Target: branched-chain-amino-acid transaminase (the sequence may be one domain of it): MIQALVNGIWKSFDEKDLQPGTNSFKMNSGLYETFRTKNFKPVLLKQHLDRLFQSAEKINLKIMYSKTEIEKMIKIVINNFHEKNQRARVIVFKDILVVYTTALDLDIQIYDGVDTLTVSYERNTPDIKTTDYKGCLDAYKKANKKSCFEAILLDRNNYILEGSRSNVFWVISNSLFTRKDNVLPGITRKTIIEHSPIPIHYGKLKIFDINRVDELFLTNSGSGIIPVRKVDSMIINNSSPGPITFKLLELFNLWSKKSFK

Starting binder, a nanobody, with each chain numbered sequentially from its first residue: QVQLVESGGGLVQPGGSLRLSCAASGFTSSIIVMGWYRQAPGKQRELVARFEDPESSKYADSVKGRFTISGDNAKNTVYLQMNSLKPEDTAVYYCNAVAFSGDVPGSLEEYWGQGTQVTVSS

Structure prediction before any mutation:
Amino acid sequence: MIQALVNGIWKSFDEKDLQPGTNSFKMNSGLYETFRTKNFKPVLLKQHLDRLFQSAEKINLKIMYSKTEIEKMIKIVINNFHEKNQRARVIVFKDILVVYTTALDLDIQIYDGVDTLTVSYERNTPDIKTTDYKGCLDAYKKANKKSCFEAILLDRNNYILEGSRSNVFWVISNSLFTRKDNVLPGITRKTIIEHSPIPIHYGKLKIFDINRVDELFLTNSGSGIIPVRKVDSMIINNSSPGPITFKLLELFNLWSKKSFK
Amino acid sequence: QVQLVESGGGLVQPGGSLRLSCAASGFTSSIIVMGWYRQAPGKQRELVARFEDPESSKYADSVKGRFTISGDNAKNTVYLQMNSLKPEDTAVYYCNAVAFSGDVPGSLEEYWGQGTQVTVSS
């Protein structure tokens, strides 16, 4: 049983109902934010709350609680959970606010580099966000069946879009790239774009050009920056993380600590 | 099959009382909240009351002090005690539930009953 605040009131739910969603939340009926804690401290909380309220404004949804009130509820839930490292979720649906956490299980070995599988799938319109969410889940499951950590999604022209629950960055000749559009505006991705001392270029990458890539990494709110060792059968970097990815891993740890204020 | 079944509507004189009940069945995922909405002819559907906690619930301003919502979480049932009824309370009353989706983890879905007529007239 997981304890959640529903409009500030404690309620218990079955863990089956609260399984972690993806970072790519685009629901027609509501808004979600997902982030992690480190030692009971929420990572990038301000940025997550800013995105929640910006999304609500775009869909003309009035959130009946202030950012300060939601922040207080989040901290109450985090401090009530028994694990120091948690996955936190905030859901807004009409005038209902749900806040809960679950255990965050990270395999530290992912930071040595993960294997990924490409899957042809393209999220298109807001009206099929539930379908896009299911398609991302199916792609993720397909990757896991082949012992891959994540699915990398390809559009109909074989360009890399994003991971099923992550954003994608790559390095060619010491230049750092990510895709500008048609991807989830992830908070970890945004933090890198805004604060990296390494210039970030917007680009598109065809999977057939993957052999030109020196480093590739994934980003999401639960795991941060995740080096990629292999895409399908193509080895990107056997000595993962590469030097740019490693520098960003160190910087992201510093940016995360600064966000605890 | 998910169902919300209302009962207890009817015709009553001004100043009278009615008790509505709504039973939820067929949910495979947890119900988060249940409540009552109403829709008078030509008007938008509006929240009447929502059961959030035995000691705390949400009410429309027009019914505060006259209506009381209560619930039985073990039976997935919510009740609306309506006292001091006025002609303005005449409407179709709908049970509402918000629950976790059975298809999309972490998503919410909204469910409605068929409605029960409440008529307040002399």

Everything said here about structure and binding was computed, not measured in an experiment.

## Trial 1: F51, F100 and S107

The first trial combined three substitutions in the starting design: F51→N, F100→Y and S107→G. In the binder's CDR2, F51 made only slight contact with the target's K11. The other two residues sit in CDR3, where F100 packed against F13, D17 and L18 of the target, and S107 rested on its Y32.

Placed together in the best design so far, these substitutions were predicted to shift binding to the target unfavorably, and by a large margin. The starting design therefore stayed in place.

The model found no reliable placement for the variant, so there are no new contacts to interpret. Asparagine and tyrosine both add polarity where phenylalanine had been, which may have suited the greasy part of this surface less well. The trial cannot say which of the three changes mattered.

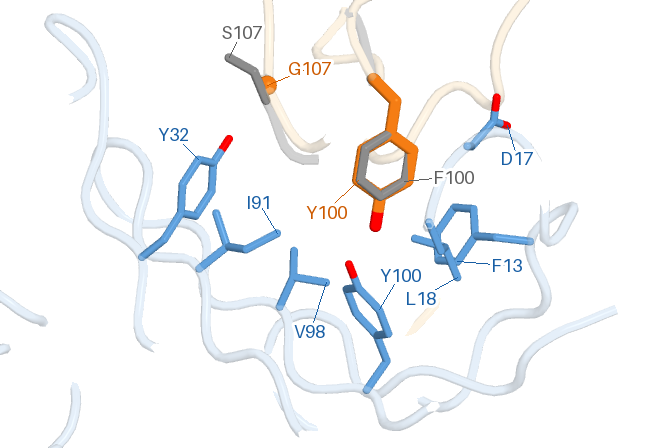
The F100→Y and S107→G substitutions laid onto the earlier design's pose, with the old side chains in gray, the new ones in orange, and target residues including F13, L18 and Y32 in blue. In every panel, a dashed line is a polar contact in that particular model; only those that persist from model to model count as bonds in the text.

## Trial 2: E52 and S101

This trial made two substitutions, E52→V in CDR2 and S101→V in CDR3. The side chain of E52 hydrogen-bonded to the target's N7, while its backbone hydrogen-bonded to K11. S101 had no lasting contact with the target.

With both substitutions made, the binder was predicted to bind the target worse, by a plain margin, and the starting design was kept.

Once more the modelled complex was too uncertain to read contact by contact. Valine cannot replace the hydrogen bond that the glutamate side chain made to N7, and that loss may have contributed. Since S101 changed at the same time, the cause remains open.

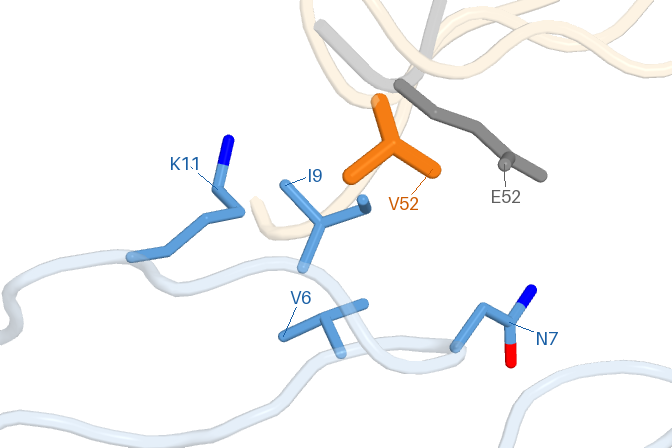
The E52→V substitution, shown with the target's V6, N7, I9 and K11.

## Trial 3: V33, E52 and S101

Here E52→V and S101→V were made again, this time together with V33→A in CDR1. V33 packed against the target's I96. The roles of E52 and S101 were as described in the previous trial, because the best design so far was still the starting one.

The variant carrying all three substitutions was predicted to gain affinity, by a large margin. It became the best design so far, and V33→A, E52→V and S101→V were carried forward.

The binder settled into a shifted pose. A33 now only grazed I96, but R50 of the binder packed there instead. V52 packed on the target's V6, S56 packed on I9, and V101 still had no steady partner. One contact was given up, the salt bridge between the binder's K58 and the target's D95. V33→A is all that separates this trial from the one before, so it appears to matter in this setting, perhaps because the smaller alanine left room for the new pose. It was not tested alone.

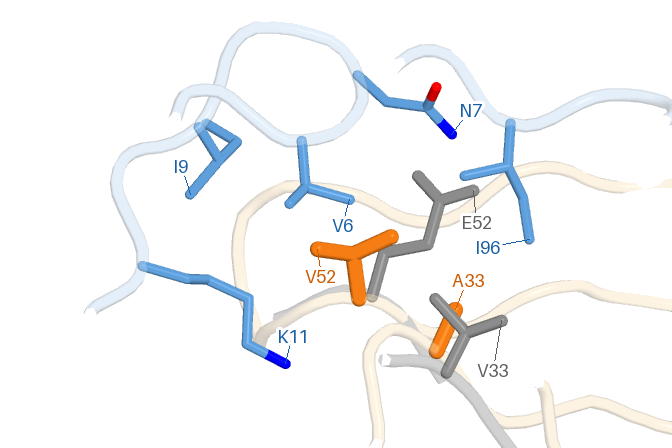
The E52→V and V33→A substitutions, shown with the target's V6, N7, I9, K11 and I96.

## Trial 4: L108

A single substitution followed, L108→W in CDR3. L108 packed on two hydrophobic residues of the target, I91 and F93.

Placed in the best design so far, L108→W was predicted to shift binding to the target unfavorably, by a large margin, and it was not kept.

The listed contacts do not explain this. W108 still packed on I91 and F93, and the backbone of I31 even gained a hydrogen bond to K11. Tryptophan is much larger than leucine, so one inference is that it touched the right residues but fitted poorly among them.

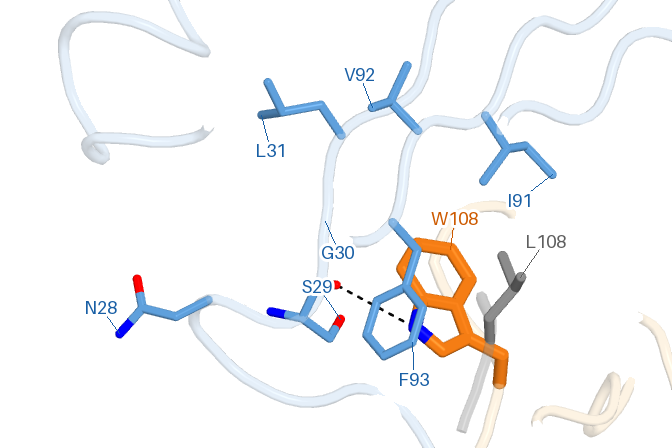
The L108→W substitution, shown with target residues including I91, V92 and F93.

## Trial 5: E109

The next substitution was E109→K, also in CDR3 and next to L108. E109 had no steady contact with the target at this stage.

With E109→K made, the binder was predicted to bind the target far worse, and the best design so far was unchanged.

K109 gained only a faint contact with the target's F25. The substitution turns a negative charge into a positive one, and that reversal is the likeliest reason for the loss, though no direct contact confirms it. A residue without a listed partner can still matter.

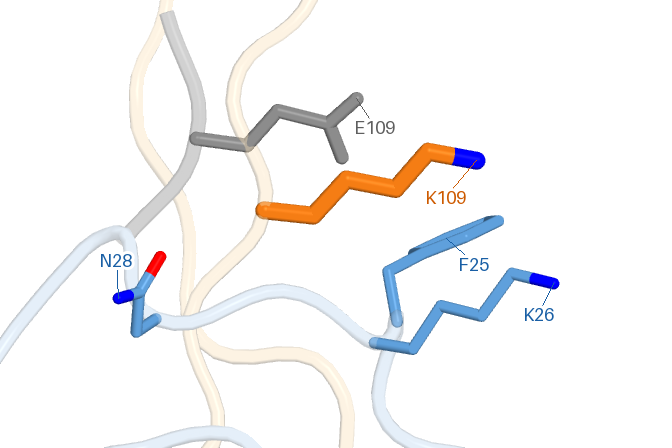
The E109→K substitution, shown with the target's F25, K26 and N28.

## Trial 6: F100 and P105

This trial paired two CDR3 substitutions, F100→W and P105→S. In the best design so far, F100 packed on the target's F13 and D17, while P105 lightly touched R89 and Y133.

The variant with both substitutions was predicted to gain affinity, by a plain margin. It became the best design so far, and both changes were carried forward.

The pose shifted again. W100 packed on L18, V98 and Y100 of the target, and the backbone of S105 hydrogen-bonded to R89 and Y133. Elsewhere, the backbone of Q1 hydrogen-bonded to the target's Q19, F27 packed on Q19, and V52 added packing on I9. In exchange, S30 lost its packing on F13 and its hydrogen bonds to D17. Tryptophan's broad aromatic surface probably suited this mostly hydrophobic patch, but the contribution of P105→S cannot be separated from it.

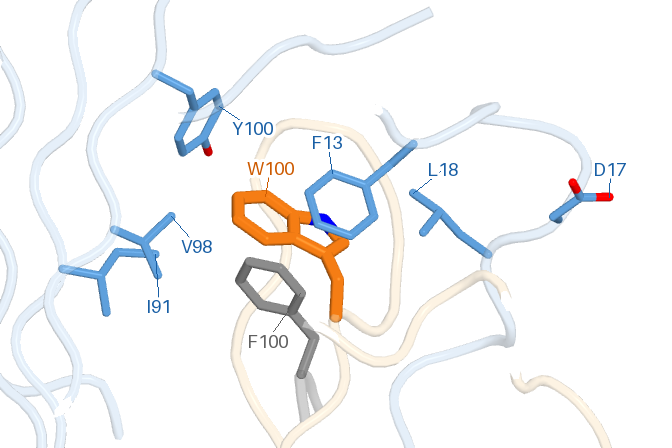
The F100→W substitution, shown with target residues including F13, L18, V98 and Y100.

## Trial 7: S56, G106 and S107

Three substitutions were made together: S56→Y in CDR2, and G106→L and S107→I in CDR3. S56 packed on the target's I9, the backbone of G106 hydrogen-bonded to R89, and S107 lightly touched T131 and Y133.

Placed together in the best design so far, they were predicted to shift binding unfavorably, by a large margin, and none was kept.

The new side chains all found partners. Y56 hydrogen-bonded to N7 and packed on N7 and I9, L106 packed on Y32, R89 and Y100, and I107 packed on Y133. The pose moved, however. S30 recovered its contacts with F13 and D17, while Q1 and F27 lost theirs with Q19, and V52 lost its packing on I9. Three larger side chains may have pushed the binder out of its preferred placement, an inference that assigns no blame to any one of them. Extra contacts alone did not bring a better prediction.

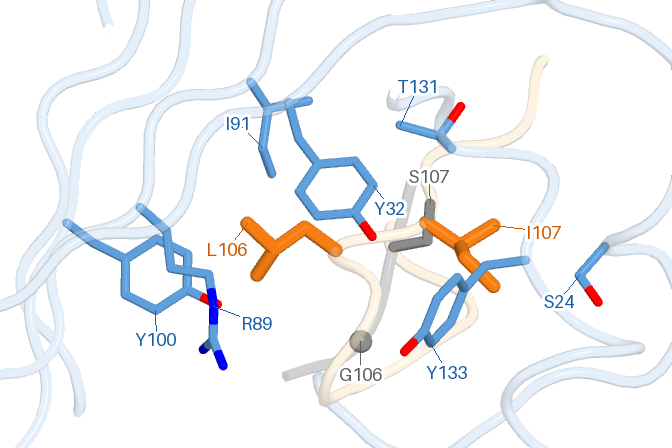
The G106→L and S107→I substitutions, shown with target residues including Y32, R89, Y100 and Y133.

## Trial 8: F27 and V104

This trial joined F27→L in CDR1 with V104→P in CDR3. F27 packed on the target's Q19. V104 packed on I2, E15 and T102, and its backbone hydrogen-bonded to Y100.

With these two substitutions, the binder was predicted to bind the target worse, by a plain margin, and the best design so far stood.

L27 still packed on Q19. P104 kept the backbone hydrogen bond to Y100 but packed on I2 and L18, losing E15 and T102. Its neighbors changed too: the backbone of S105 hydrogen-bonded to Y100 instead of R89 and Y133, and G106 lost its backbone hydrogen bond to R89. Proline is rigid, so it may have disturbed this run of backbone contacts, though F27→L was present as well.

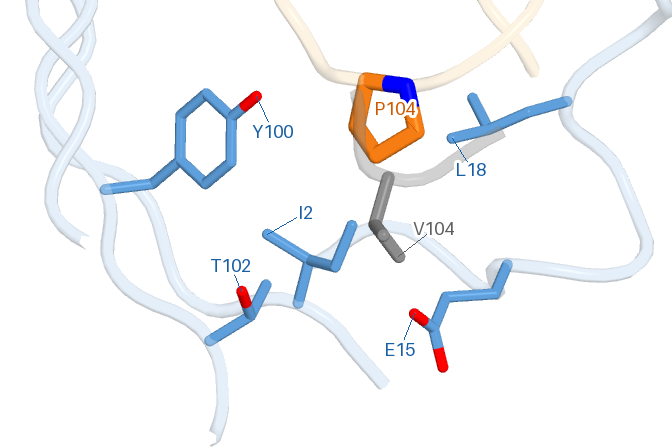
The V104→P substitution, shown with the target's I2, E15, L18, Y100 and T102.

## Trial 9: G102

G102→S was tried alone. This CDR3 glycine formed a hydrogen bond, backbone to backbone, with the target's Q19.

The G102→S variant was predicted to lose affinity, by a plain margin, and the substitution was not kept.

S102 had no steady contact with the target, and the pose shifted. S30 packed on F13 and hydrogen-bonded to D17, and the backbone of I32 hydrogen-bonded to K11, but Q1 and F27 let go of Q19 and V52 let go of I9. Glycine has no side chain, so even small serine may have been an awkward addition where the two backbones met.

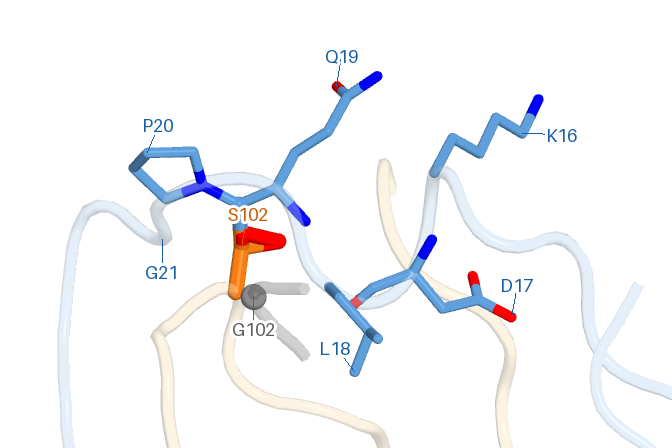
The G102→S substitution, shown with target residues including D17, L18, Q19 and G21.

## Trial 10: S29, R50 and W100

The substitutions here were S29→K in CDR1, R50→H in CDR2 and W100→V in CDR3. S29 packed on the target's D17. R50 formed a salt bridge with D95 and packed on D95 and I96. W100 packed on L18, V98 and Y100.

Placed together in the best design so far, they were predicted to shift binding unfavorably, by a plain margin, and were set aside.

K29 still packed on D17. H50 kept a hydrogen bond to D95 and packed on it, but lost both the salt bridge and I96. V100 packed on F13 and L18 only. Some contacts appeared, F27 with L18 and Y37 with K94, while V104 lost E15. The weaker charge pairing at position 50 and the smaller side chain at position 100 are both plausible reasons, and this trial cannot rank them.

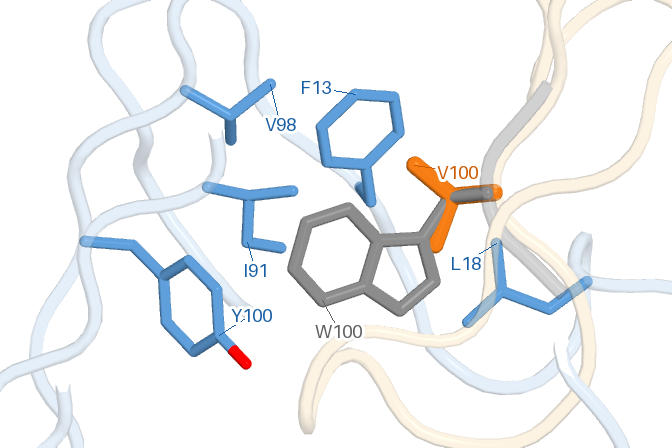
The W100→V substitution, shown with the target's F13, L18, I91, V98 and Y100.

## Trial 11: W100, S105 and G106

Three CDR3 substitutions were combined: W100→P, S105→H and G106→S. W100 had its packing on L18, V98 and Y100. The backbone of S105 hydrogen-bonded to R89 and Y133, and that of G106 to R89.

With all three made, the binder was predicted to bind the target far worse, and the best design so far remained.

No dependable arrangement came out of the modelling, so the new residues' contacts are unknown. Proline lacks tryptophan's aromatic surface, which may be part of the reason, but the other two changes could have contributed.

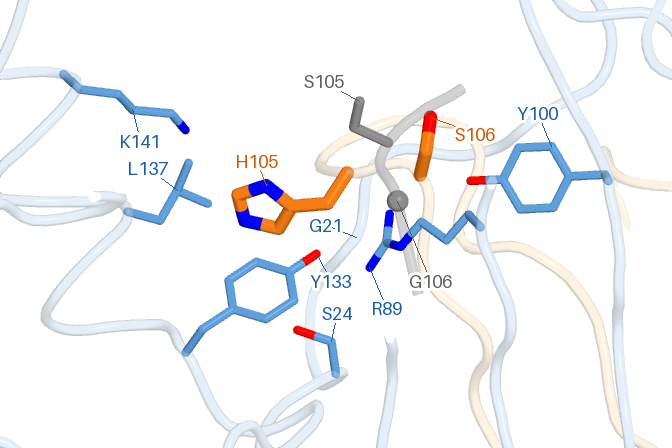
The S105→H and G106→S substitutions laid onto the earlier design's pose, shown with target residues including R89, Y100 and Y133.

## Trial 12: S30 and L108

This trial combined S30→D in CDR1 with L108→R in CDR3. S30 lightly touched F13, D17 and L18, and L108 packed on I91 and F93.

The doubly substituted variant was predicted to lose affinity, by a large margin, and neither change was carried forward.

The model could not place this variant with confidence either. Both substitutions bring in charge: D30 would lie near the target's own negative D17, and R108 would lie against hydrophobic residues. Either could plausibly have hurt, and the trial does not separate them.

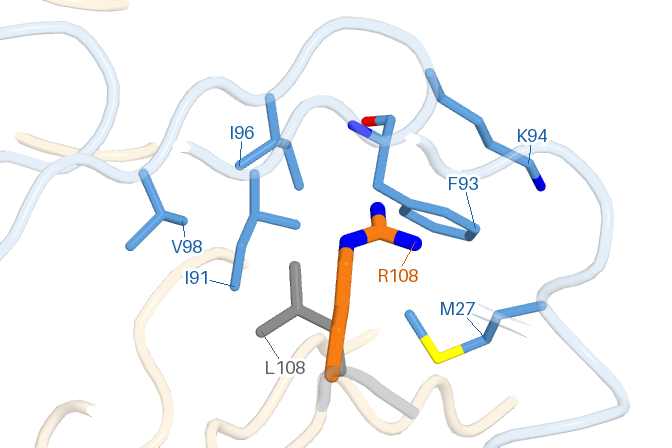
The L108→R substitution laid onto the earlier design's pose, shown with target residues including I91, F93, K94 and I96.

## Trial 13: G102, L108 and E109

Three CDR3 positions changed together, with G102→V, L108→I and E109→K. G102 held its backbone hydrogen bond with Q19, and L108 packed on I91 and F93. E109, in the best design so far, used its side chain to hydrogen-bond to the backbone of T22 and N23.

Placed in that design, the three substitutions were predicted to shift binding unfavorably, by a large margin, and the design was left as it was.

V102 had no steady contact, I108 kept I91 but lost F93, and K109 only brushed N23. V52 lost I9, and V104 lost I2 and E15. The charge reversal at position 109 is a reasonable suspect, since E109→K alone was also predicted to be far worse in an earlier background, but the other two changes may have added to the loss.

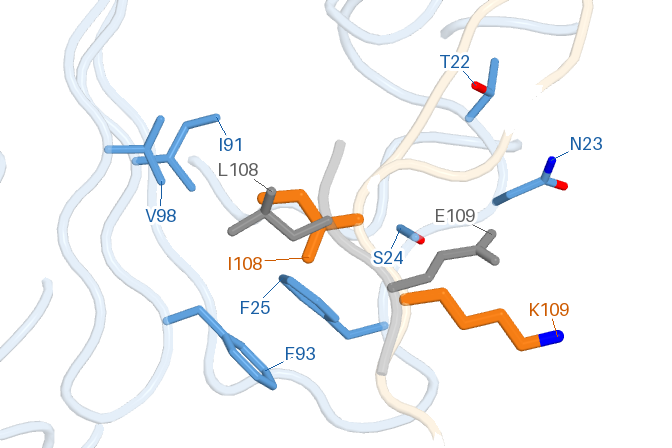
The L108→I and E109→K substitutions, shown with target residues including T22, N23, I91 and F93.

## Trial 14: G102 and S105

G102→S returned here, paired with S105→P. G102 and S105 both worked through their backbones, the first hydrogen-bonding with Q19 and the second with R89 and Y133.

With both substitutions made, the binder was predicted to bind the target about equally well. The best design so far was retained, without these changes.

S102 had no steady contact, while P105 packed on Q19. The pose shifted: S30 packed on F13, W100 on D17 and V104 on Y133, while Q1 and F27 lost Q19 and I32 lost V6. Because G102→S alone was predicted to be worse, S105→P may have compensated for it, perhaps through the new packing on Q19.

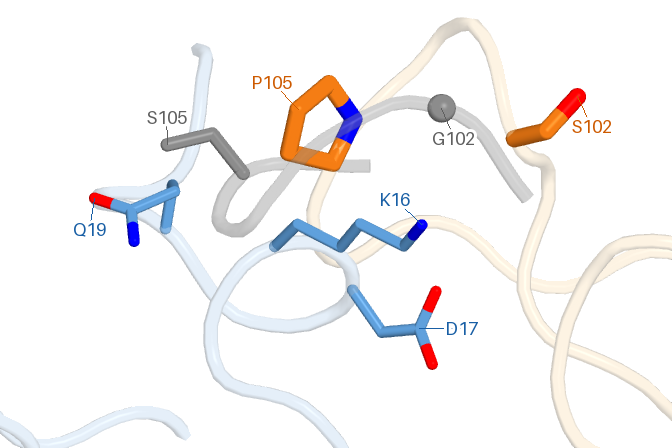
The S105→P and G102→S substitutions, with the old binder laid onto the new pose, shown with the target's K16, D17 and Q19.

## Trial 15: S56

S56→G was made alone in CDR2. S56 packed on the target's I9.

The S56→G variant was predicted to gain affinity, by a plain margin. It became the best design so far, and the glycine was carried forward.

G56 barely reached I9, so the benefit does not come from a better contact at that position. Changes appeared in CDR1 instead: the side chain of T28 hydrogen-bonded to the backbone of D17 and packed on D17, and S30 packed on L18. Q1, F27 and Y111 lost their contacts with Q19. Removing a small side chain may have let the binder settle differently, but the contacts do not prove it.

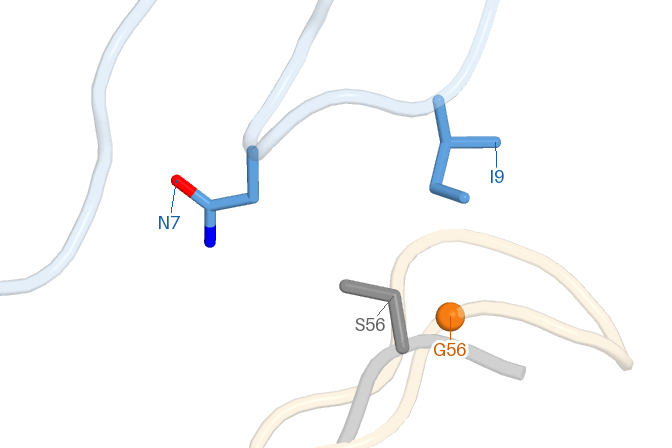
The S56→G substitution, shown with the target's N7 and I9.

## Trial 16: F27, D103 and E110

The substitutions were F27→V in CDR1, and D103→V and E110→D in CDR3. F27 lightly touched Q19 and D103 lightly touched L18. E110 formed a salt bridge with K94 and packed on F93 and K94.

Placed together in the best design so far, they were predicted to shift binding unfavorably, by a plain margin, and were not kept.

V27 packed on Q19 and V103 on L18, both firmer contacts than before. D110 kept its salt bridge and its packing on F93 but no longer packed on K94. S29 packed on D17, while T28 lost its contacts with D17 and S30 lost L18. Aspartate is shorter than glutamate, which may have weakened the grip on K94, but the three effects are not separable.

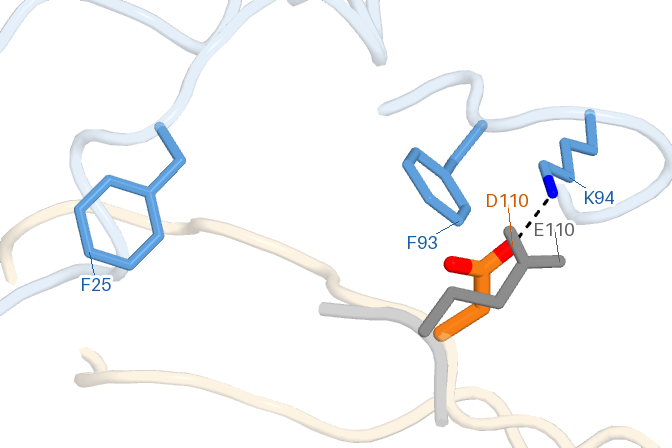
The E110→D substitution, shown with the target's F25, F93 and K94.

## Trial 17: R50

R50→G was tried alone in CDR2. R50 formed a salt bridge with D95 and packed on D95 and I96.

With R50→G made, the binder was predicted to bind the target far worse, and the substitution was rejected.

G50 scarcely touched D95. A33 packed on I96, but T28 lost D17 and S30 lost L18. The likely reason is that glycine removed the positive charge that had paired with the target's negative D95.

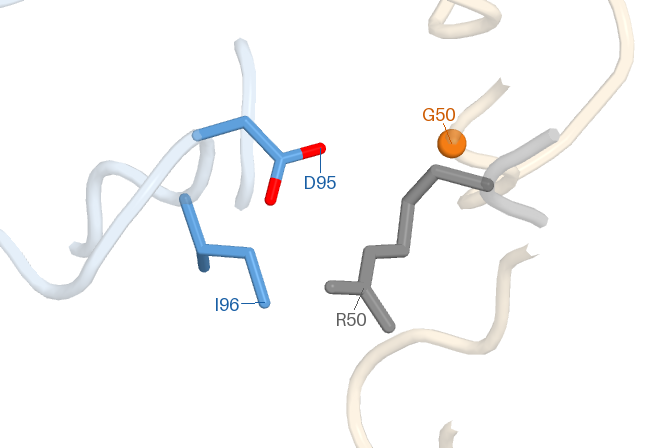
The R50→G substitution, shown with the target's D95 and I96.

## The overall best

The best design overall was the one reached in trial 15. It carries V33→A, E52→V, S56→G, F100→W, S101→V and P105→S, and was predicted to bind far better than the starting design: QVQLVESGGGLVQPGGSLRLSCAASGFTSSIIAMGWYRQAPGKQRELVARFVDPEGSKYADSVKGRFTISGDNAKNTVYLQMNSLKPEDTAVYYCNAVAWVGDVSGSLEEYWGQGTQVTVSS

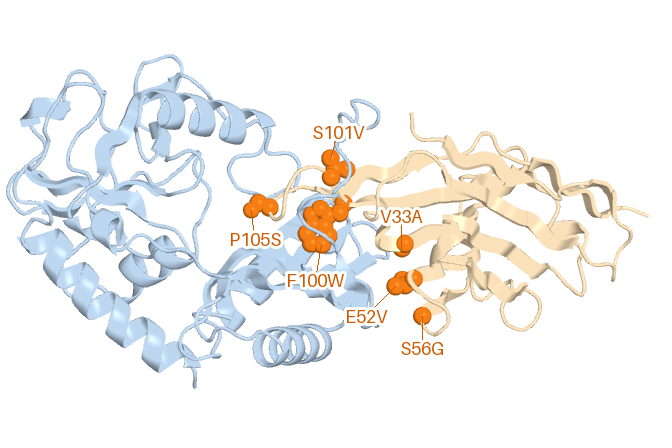
The whole final complex, with the target in pale blue, the binder in pale orange, and the side chains that differ from the start as orange spheres.

## What this target wants from a binder

The predictions favor a binder that matches both the greasy and the charged parts of this surface. At position 50, they favor a long, positive arginine facing the target's D95. Glycine alone was far worse, and histidine was worse in a combination. At position 110, glutamate pairs with K94, and shortening it to aspartate appeared only in a losing combination.

Position 100 favors a large aromatic side chain. Tryptophan entered with a gain, while tyrosine, valine and proline all appeared in losing sets, though never alone. In the final model it packs on I2, F13, L18 and Y100 of the target. Position 108 favors leucine against I91 and F93. Tryptophan alone was far worse, and arginine and isoleucine fell in losing combinations. At position 109, a negative glutamate is favored, and lysine is best avoided.

Small residues matter too. Glycine was favored over serine at position 56, and alanine at position 33 helped in the company of V52 and V101. Valine at position 52 depended on its setting, failing without A33 and succeeding with it. G102 is best left alone, although serine there was tolerated alongside P105. Around positions 104 to 106, the final design relies on backbone hydrogen bonds to Y100, R89 and Y133, so bulky or rigid replacements call for caution, with the evidence there coming only from combinations.

The broader lesson is to judge the whole pose. Several variants gained contacts and were still predicted to bind worse.